# Side-chain changes in a nanobody against a Bacteroidota RNA-binding protein

The target, an RNA-binding protein from Bacteroidota: MLNFIRVRRSNEQDIGEVLKDFFKAFKIDGKVNEIRIKEVWEEVMGKTMARYTSDVRLHNGQLKVFINSAPLKHELTYNKDVIIQRINEAFGEEIVNKLIIH

The starting nanobody (the binder), numbered sequentially along its chain: QVQLVESGGGLVQPRGSLRLSCAASGFIFSILAVSWYRQAPGKEREMVSTILTLAGFTNYSDSVKGRFTISRDNAKNTVYLHMNSLKPEDTAVYYCNADTGRSSPWGQGTQVTVSS

Modelled complex:
Amino acid sequence: MLNFIRVRRSNEQDIGEVLKDFFKAFKIDGKVNEIRIKEVWEEVMGKTMARYTSDVRLHNGQLKVFINSAPLKHELTYNKDVIIQRINEAFGEEIVNKLIIH
Amino acid sequence: QVQLVESGGGLVQPRGSLRLSCAASGFIFSILAVSWYRQAPGKEREMVSTILTLAGFTNYSDSVKGRFTISRDNAKNTVYLHMNSLKPEDTAVYYCNADTGRSSPWGQGTQVTVSS
Repeated sequence: MLNFIRVRRSNEQDIGEVLKDFFKAFKIDGKVNEIRIKEVWEEVMGKTMARYTSDVRLHNGQLKVFINSAPLKHELTYNKDVIIQRINEAFGEEIVNKLIIH
Repeated sequence: QVQLVESGGGLVQPRGSLRLSCAASGFIFSILAVSWYRQAPGKEREMVSTILTLAGFTNYSDSVKGRFTISRDNAKNTVYLHMNSLKPEDTAVYYCNADTGRSSPWGQGTQVTVSS
């Protein structure tokens, strides 16, 4: 099953160069995800939630959201796991592993 | 795409009550919040109340706090605005608005008239 995905493998030296380029692209992808998180937050949580959100930051799998409504912070605390799941679904991979609500 | 239809408006006497309905159809799973707005003649459209679908959060403008209640019925895909203690200054066209993240469709509006 895995083999049909990788059936067009090149030689060992080509694979080594691809891995080096992957590490460079992965670091770039990390910065892209840090930029994209603001768009993804609004898409997942909505424009209404974004109006209560003063800042959104993603670093090393840690998603920090700054909410300017104390009642809303309280309600969001009960929904952390669902929020993390929806954000990761929007990215298509497990980017966020912790949500901090300020 | 999401479509919204408001109903329940009408003519009512002061201190009376009305219940407005905002029925949603189409891709309703995309709805993240529903808000009621109103627009009186010569005035800008103003927020009245909001309900978020994910959290149990509701919000109200100061002018309607304690008199209006927003609620939802998931079985009917409908959001309600229960309006009590109505005043002539509540006279307006009431609109519902859905927040889907990517778009914010509006209903056509329903007229509420509170006689003076």

All structures and binding outcomes here are computed predictions, not measurements.

Mutant 1. With phenylalanine in place of Leu52 and isoleucine in place of Ala55, both in CDR2, the modelled nanobody is seemingly a stronger binder than the starting design. Phe52 keeps the leucine's contacts with target Thr48 and Met49 and adds target Tyr52. Ala55 only grazed the target, whereas Ile55 rests against its Leu76 and Asn79. The added nonpolar bulk probably covers these helices better, though neither change is tested alone. This mutant becomes the reference, the best design so far.

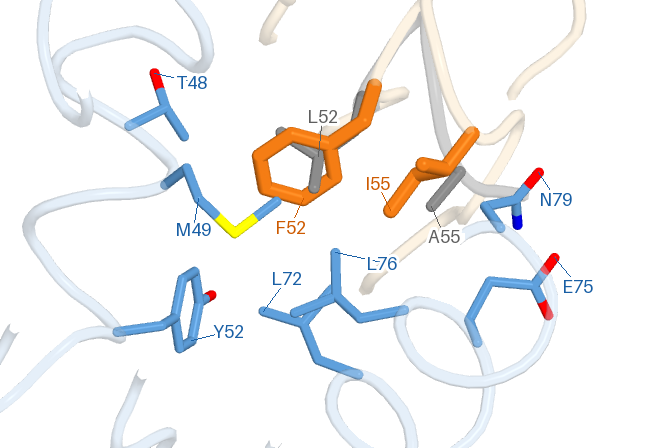
Phe52 and Ile55 near target Thr48, Met49, Tyr52, Leu76 and Asn79, with old side chains gray, new ones orange and target residues blue. Here and below, any dashes link polar atoms that lie close in one sampled model; the text follows the consensus of the predictions, so the two can differ.

Mutant 2. Alanine in place of Thr50 and isoleucine in place of Phe57, both in CDR2, push predicted binding far below the reference. Thr50 hardly reached target Thr48, but Phe57 lay against target Pro71, Leu72 and Glu75. The mutant cannot be placed with confidence, so the loss of the ring is only a suspected cause.

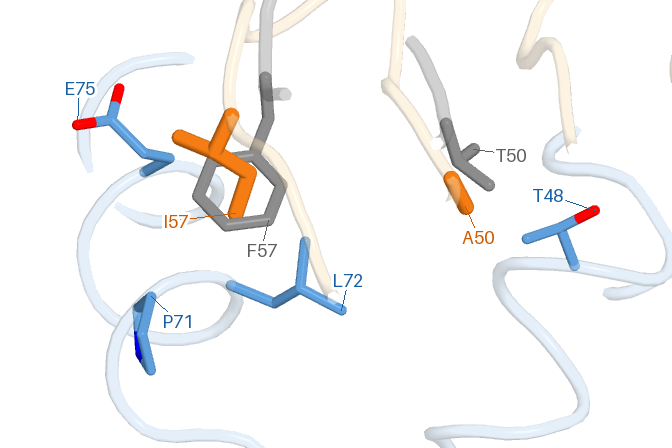
Ala50 and Ile57 with target Thr48, Pro71, Leu72 and Glu75.

Mutant 3. With serine in place of Phe29 (CDR1) and glycine in place of Leu54 (CDR2), binding is expected to fall sharply. Position 29 makes no lasting contact either way. Glycine gives up the leucine's packing against target Met45 and Val82, and binder Leu32 and Ile55 lose contacts too. An uncovered hydrophobic patch is the likelier explanation.

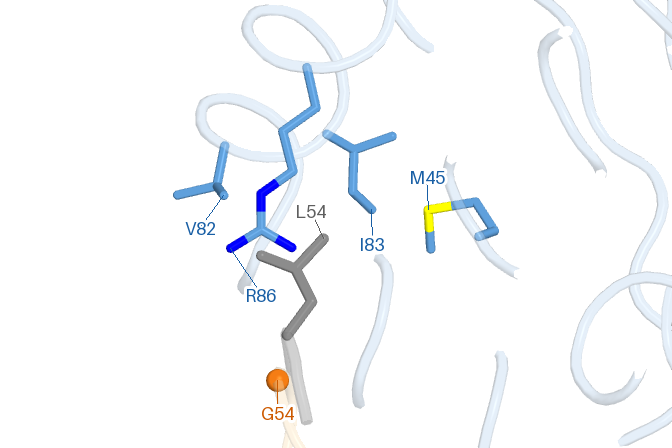
Gly54 in place of leucine, near target Met45, Val82, Ile83 and Arg86.

Mutant 4. When valine is modelled in place of Leu54, the complex is destabilized. Valine still meets target Met45 but trades Val82 for Arg86. The shorter side chain appears to cover the patch less well.

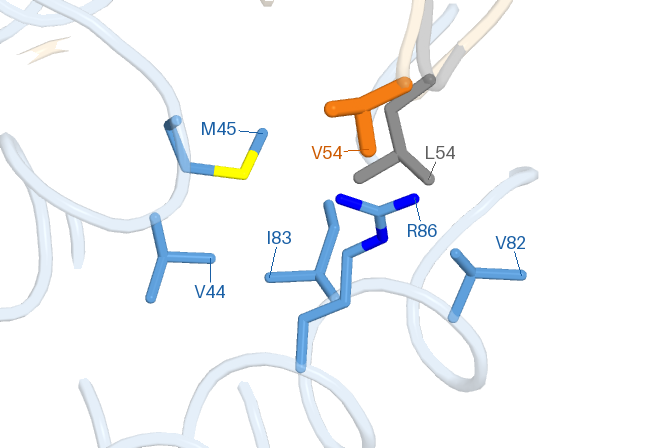
Val54 beside target Met45, Val82 and Arg86.

Mutant 5. Carrying phenylalanine in place of Leu32 in CDR1, the modelled nanobody is seemingly a much weaker binder. Both side chains touch target Val44, Met45 and Gly46, so the contacts do not explain the drop.

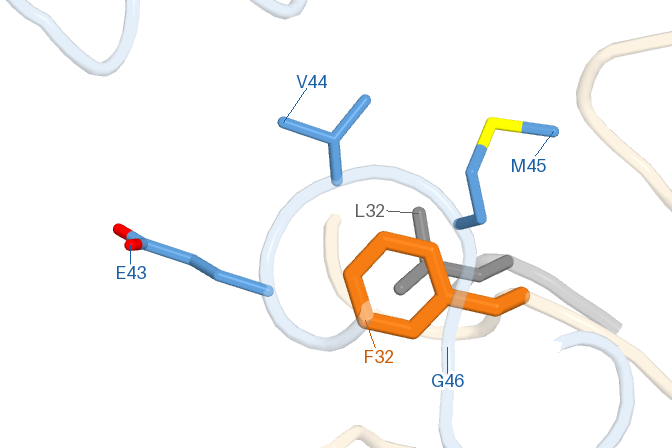
Phe32 beside target Val44, Met45 and Gly46.

Mutant 6. Tryptophan in place of Leu54 pushes predicted binding upward. The indole keeps target Met45 and, in exchange for Val82, reaches Leu76, Asn79 and Ile83. Binder Phe57 also picks up target Tyr52, while binder Leu32 and Ile55 shed some contacts. The order of valine, leucine and tryptophan suggests that this site rewards a broad hydrophobic surface. This mutant becomes the reference.

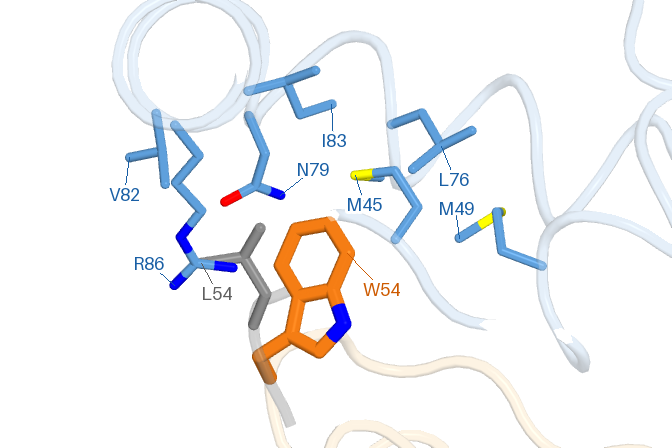
Trp54 among target Met45, Leu76, Asn79 and Ile83.

Mutant 7. With tyrosine in place of Phe52 and leucine in place of Phe57, binding is expected to decrease steeply. The nanobody adopts a different pose, in which its new tyrosine keeps target Thr48 but loses Met49. Leu57 holds none of the old ring's contacts with target Tyr52, Pro71 and Leu72. Either change could be responsible.

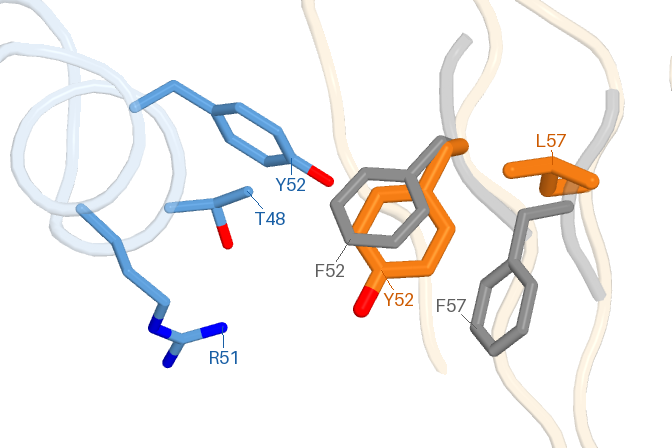
Binder Tyr52 and Leu57 near target Thr48, Arg51 and Tyr52, with the old binder laid onto the new pose.

Mutant 8. When asparagine is modelled in place of Gly56 in CDR2, the complex is stabilized. The glycine backbone formed a hydrogen bond to target Glu75, which the asparagine merely brushes, so the contacts leave the gain unexplained. This mutant becomes the reference.

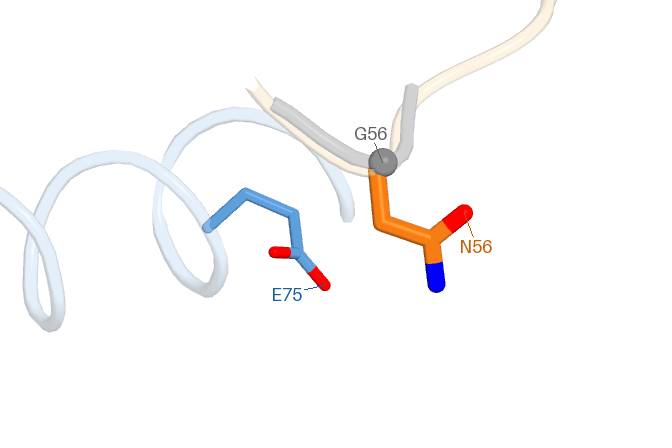
Asn56 beside target Glu75.

Mutant 9. With lysine in place of Ser30 (CDR1) and asparagine in place of Asp99 (CDR3), the modelled nanobody is seemingly a far weaker binder. Neither residue at position 30 holds on to the target. Asp99 formed hydrogen bonds to the backbone of target Lys47 and Thr48 and to the Thr48 side chain, whereas Asn99 only leans on Gly46. Binder Ser104 also loses target Lys47.

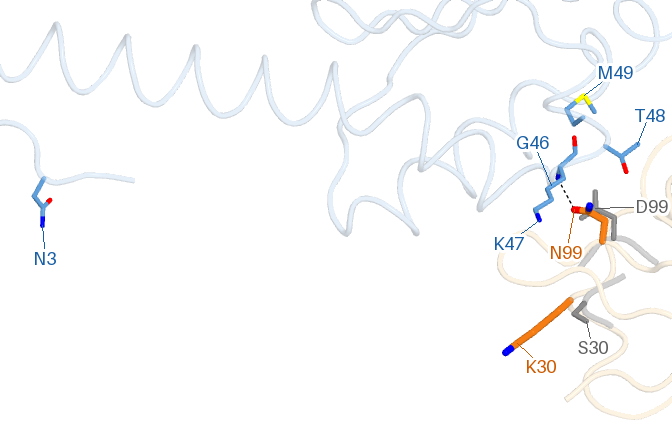
Lys30 and Asn99 with target Asn3, Gly46, Lys47 and Thr48.

Mutant 10. Lysine in place of Ser30, by itself, leaves predicted binding about where it was, and the reference stands. The position still has no lasting contact, which points to Asn99 as the cause of the previous loss.

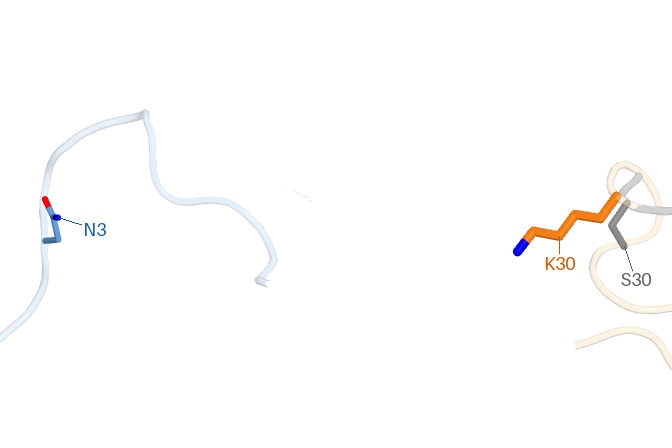
Lys30 with target Asn3.

Mutant 11. With threonine in place of Ile28 (CDR1) and asparagine in place of Asp99, binding is expected to drop far below the reference. Position 28 stays clear of the target. Asn99 again loses the hydrogen bonds and only skims target Met45 and Gly46, while binder Trp54 lets go of target Leu76.

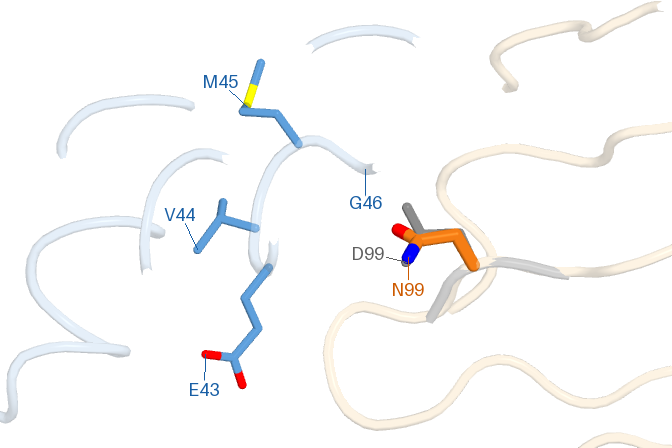
Asn99 near target Met45 and Gly46, with the old binder laid onto the new pose.

Mutant 12. When lysine in place of Ser30 and serine in place of Ala33 are modelled together in CDR1, the complex is essentially unaffected. Lys30 remains free. Ser33 replaces the alanine's packing on target Thr48 with a hydrogen bond, and binder Asp99 loses its packing on that residue. The exchange appears even, and neither change is kept.

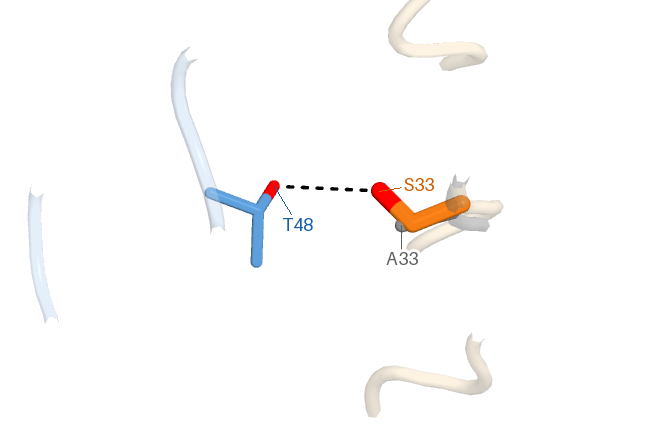
Ser33 beside target Thr48.

Mutant 13. Bearing serine in place of Gly101 and glycine in place of Ser104, both in CDR3, the modelled nanobody is seemingly a weaker binder. Position 101 only grazes target Glu42 and Glu43 in either form. Ser104 packed against target Lys47 and formed a hydrogen bond to it. Glycine does neither, which may account for the decline.

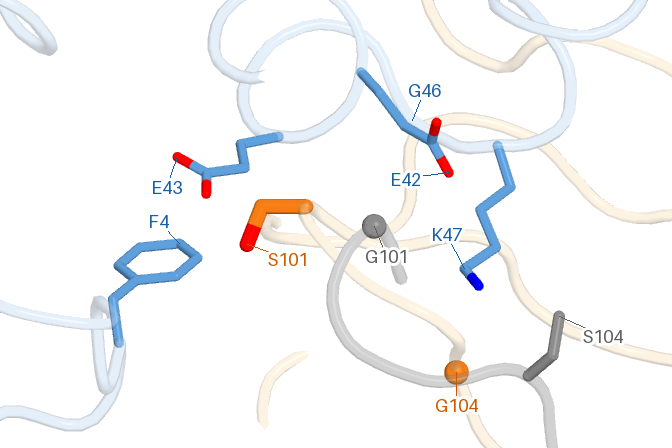
Ser101 and Gly104 near target Glu42, Glu43 and Lys47.

Mutant 14. Valine in place of Ile55 and phenylalanine in place of Asp99 push predicted binding sharply downward. No reliable pose emerges. Ile55 lay against target Glu75 and Asn79, which valine may reach less well, and a phenyl ring cannot replace the aspartate's hydrogen bonds.

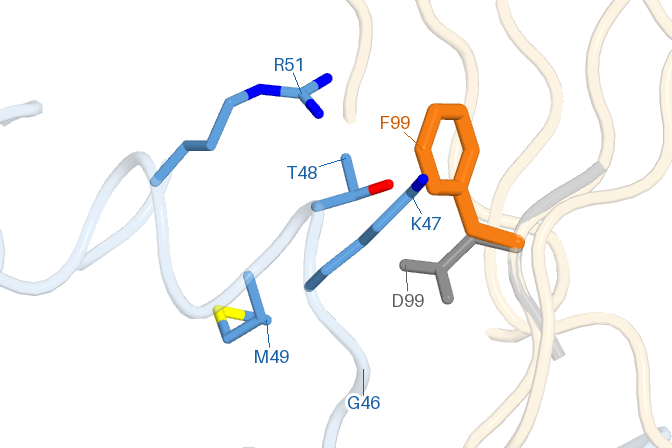
Phe99 near target Gly46, Lys47 and Thr48, with the mutant laid onto the earlier design's pose.

Mutant 15. With valine in place of Leu32 and glutamate in place of Phe57, binding is expected to decrease greatly. The pose changes, Val32 lacks the leucine's contact with target Met45, and Glu57 only brushes target Tyr52. A charged side chain is probably ill suited to the nonpolar surface of target Tyr52, Pro71 and Leu72, though the two changes are not separated.

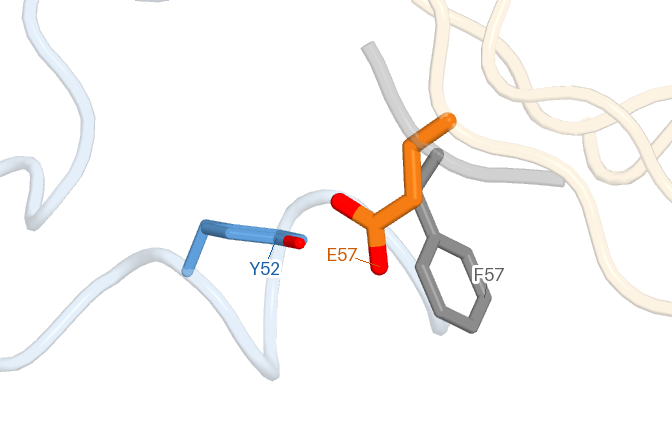
Glu57 near target Tyr52, with the old binder laid onto the new pose.

Mutant 16. When leucine in place of Asn56 and threonine in place of Asp99 are modelled, the complex is strongly destabilized. The nanobody finds no dependable position. Asn56 had little contact to lose, so suspicion falls on threonine, which lacks the aspartate's charge and reach.

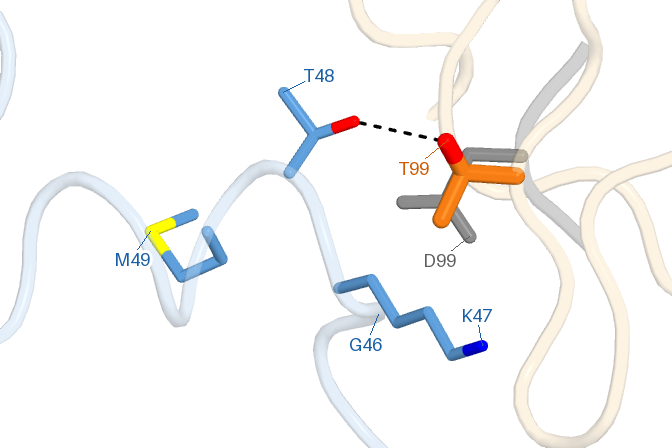
Thr99 with target Gly46, Lys47 and Thr48.

Mutant 17. With asparagine in place of Asp99 as its only change, the modelled nanobody is seemingly a much weaker binder. The hydrogen bonds vanish and Asn99 just skims target Gly46. Binder Trp54 and Ser104 lose contacts, although Thr50 gains one. Target Lys47 and Thr48 lie at the start of a helix, where exposed backbone NH groups typically welcome a carboxylate, and in this setting the neutral amide seems a poor substitute.

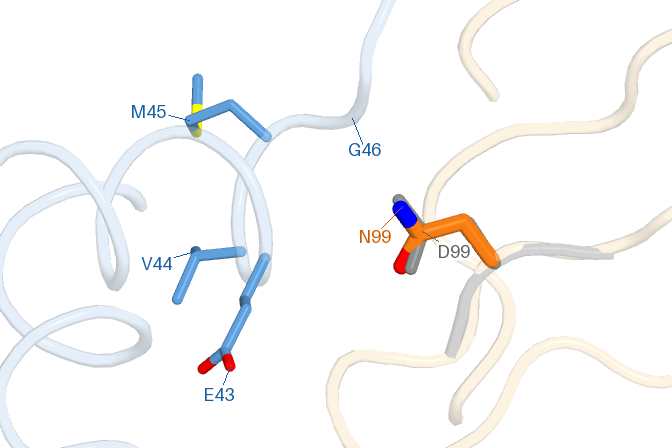
Asn99 near target Gly46, with the old binder laid onto the new pose.

Mutant 18. Glycine in place of Phe29 and tyrosine in place of Phe52 push predicted binding far downward. Position 29 has no steady contact before or after. The tyrosine keeps target Thr48 and Met49 and adds a hydrogen bond to the Met49 backbone, and binder Arg102 gains a salt bridge to target Glu43. However, the pose shifts, and binder Trp54 loses target Leu76 and Asn79. The hydroxyl may displace the nanobody, or glycine may loosen CDR1.

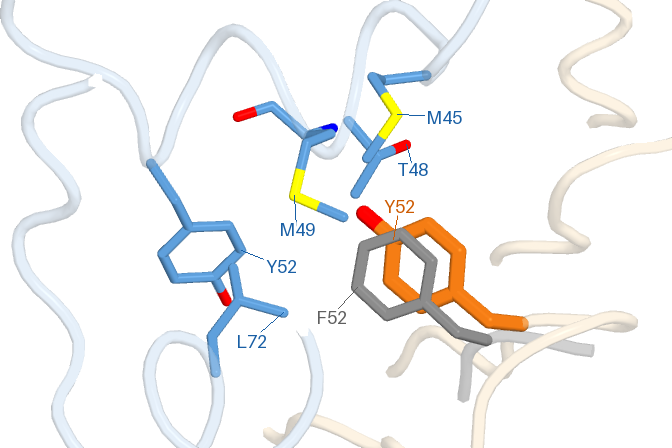
Binder Tyr52 among target Met45, Thr48, Met49 and Tyr52.

Mutant 19. With serine in place of Ala33 and asparagine in place of Asp99, binding is expected to increase over the reference. The pose shifts, Ser33 leaves target Thr48, and Asn99 forms hydrogen bonds to the backbone of target Val44 and Met45. The backbones of binder Phe29 and Ser30 gain hydrogen bonds to target Arg86. Asparagine, unlike aspartate, can donate to the carbonyls exposed at the end of a helix. Since Asn99 alone was predicted to be harmful, and Ser33 neutral alongside Lys30, the benefit appears to need both changes. This mutant becomes the reference.

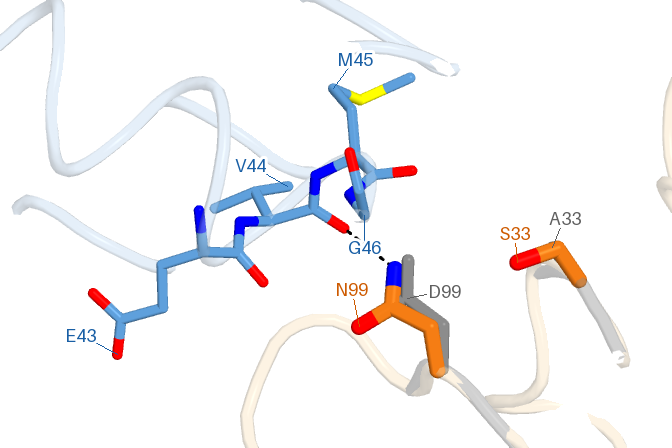
Ser33 and Asn99 near target Val44 and Met45, with the old binder laid onto the new pose.

Mutant 19 is the best design overall, carrying Ser33, Phe52, Trp54, Ile55, Asn56 and Asn99. It is predicted to bind far better than the starting nanobody, with a confidently modelled interface.

Its sequence: QVQLVESGGGLVQPRGSLRLSCAASGFIFSILSVSWYRQAPGKEREMVSTIFTWINFTNYSDSVKGRFTISRDNAKNTVYLHMNSLKPEDTAVYYCNANTGRSSPWGQGTQVTVSS

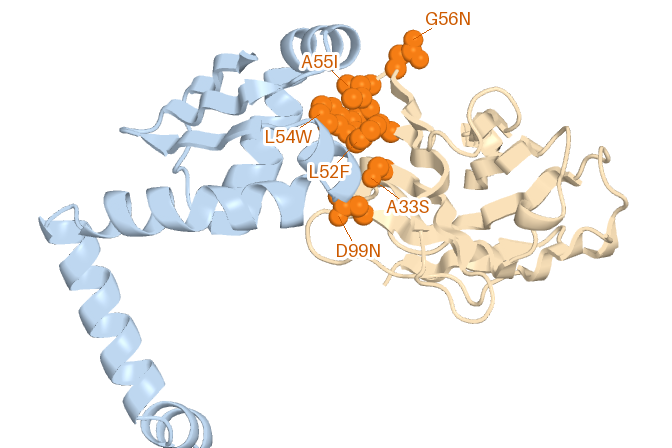
The final complex, with the target pale blue, the binder pale orange and side chains that differ from the start as orange spheres.

The predictions favor a large hydrophobic face on the binder's CDR2. Trp54 covers target Met45, Leu76, Asn79, Val82 and Ile83. Phe52 lies on target Thr48 and Met49, Ile55 on Glu75 and Asn79, and Phe57 on Tyr52, Pro71 and Leu72. They also favor asparagine at binder position 56 and leucine at 32.

Binder position 99 needs a side chain that pairs with the target backbone: aspartate at Lys47 and Thr48 or, better still in the models, asparagine at Val44 and Met45 when the binder also carries Ser33. Binder position 30 tolerates lysine in the earlier pose.

The predictions disfavor a smaller side chain at binder position 54, phenylalanine at 32, and Asn99 without Ser33. Tyrosine at 52, non-aromatic residues at 57, phenylalanine or threonine at 99 and glycine at 104 also look best avoided, though each is seen only alongside another change.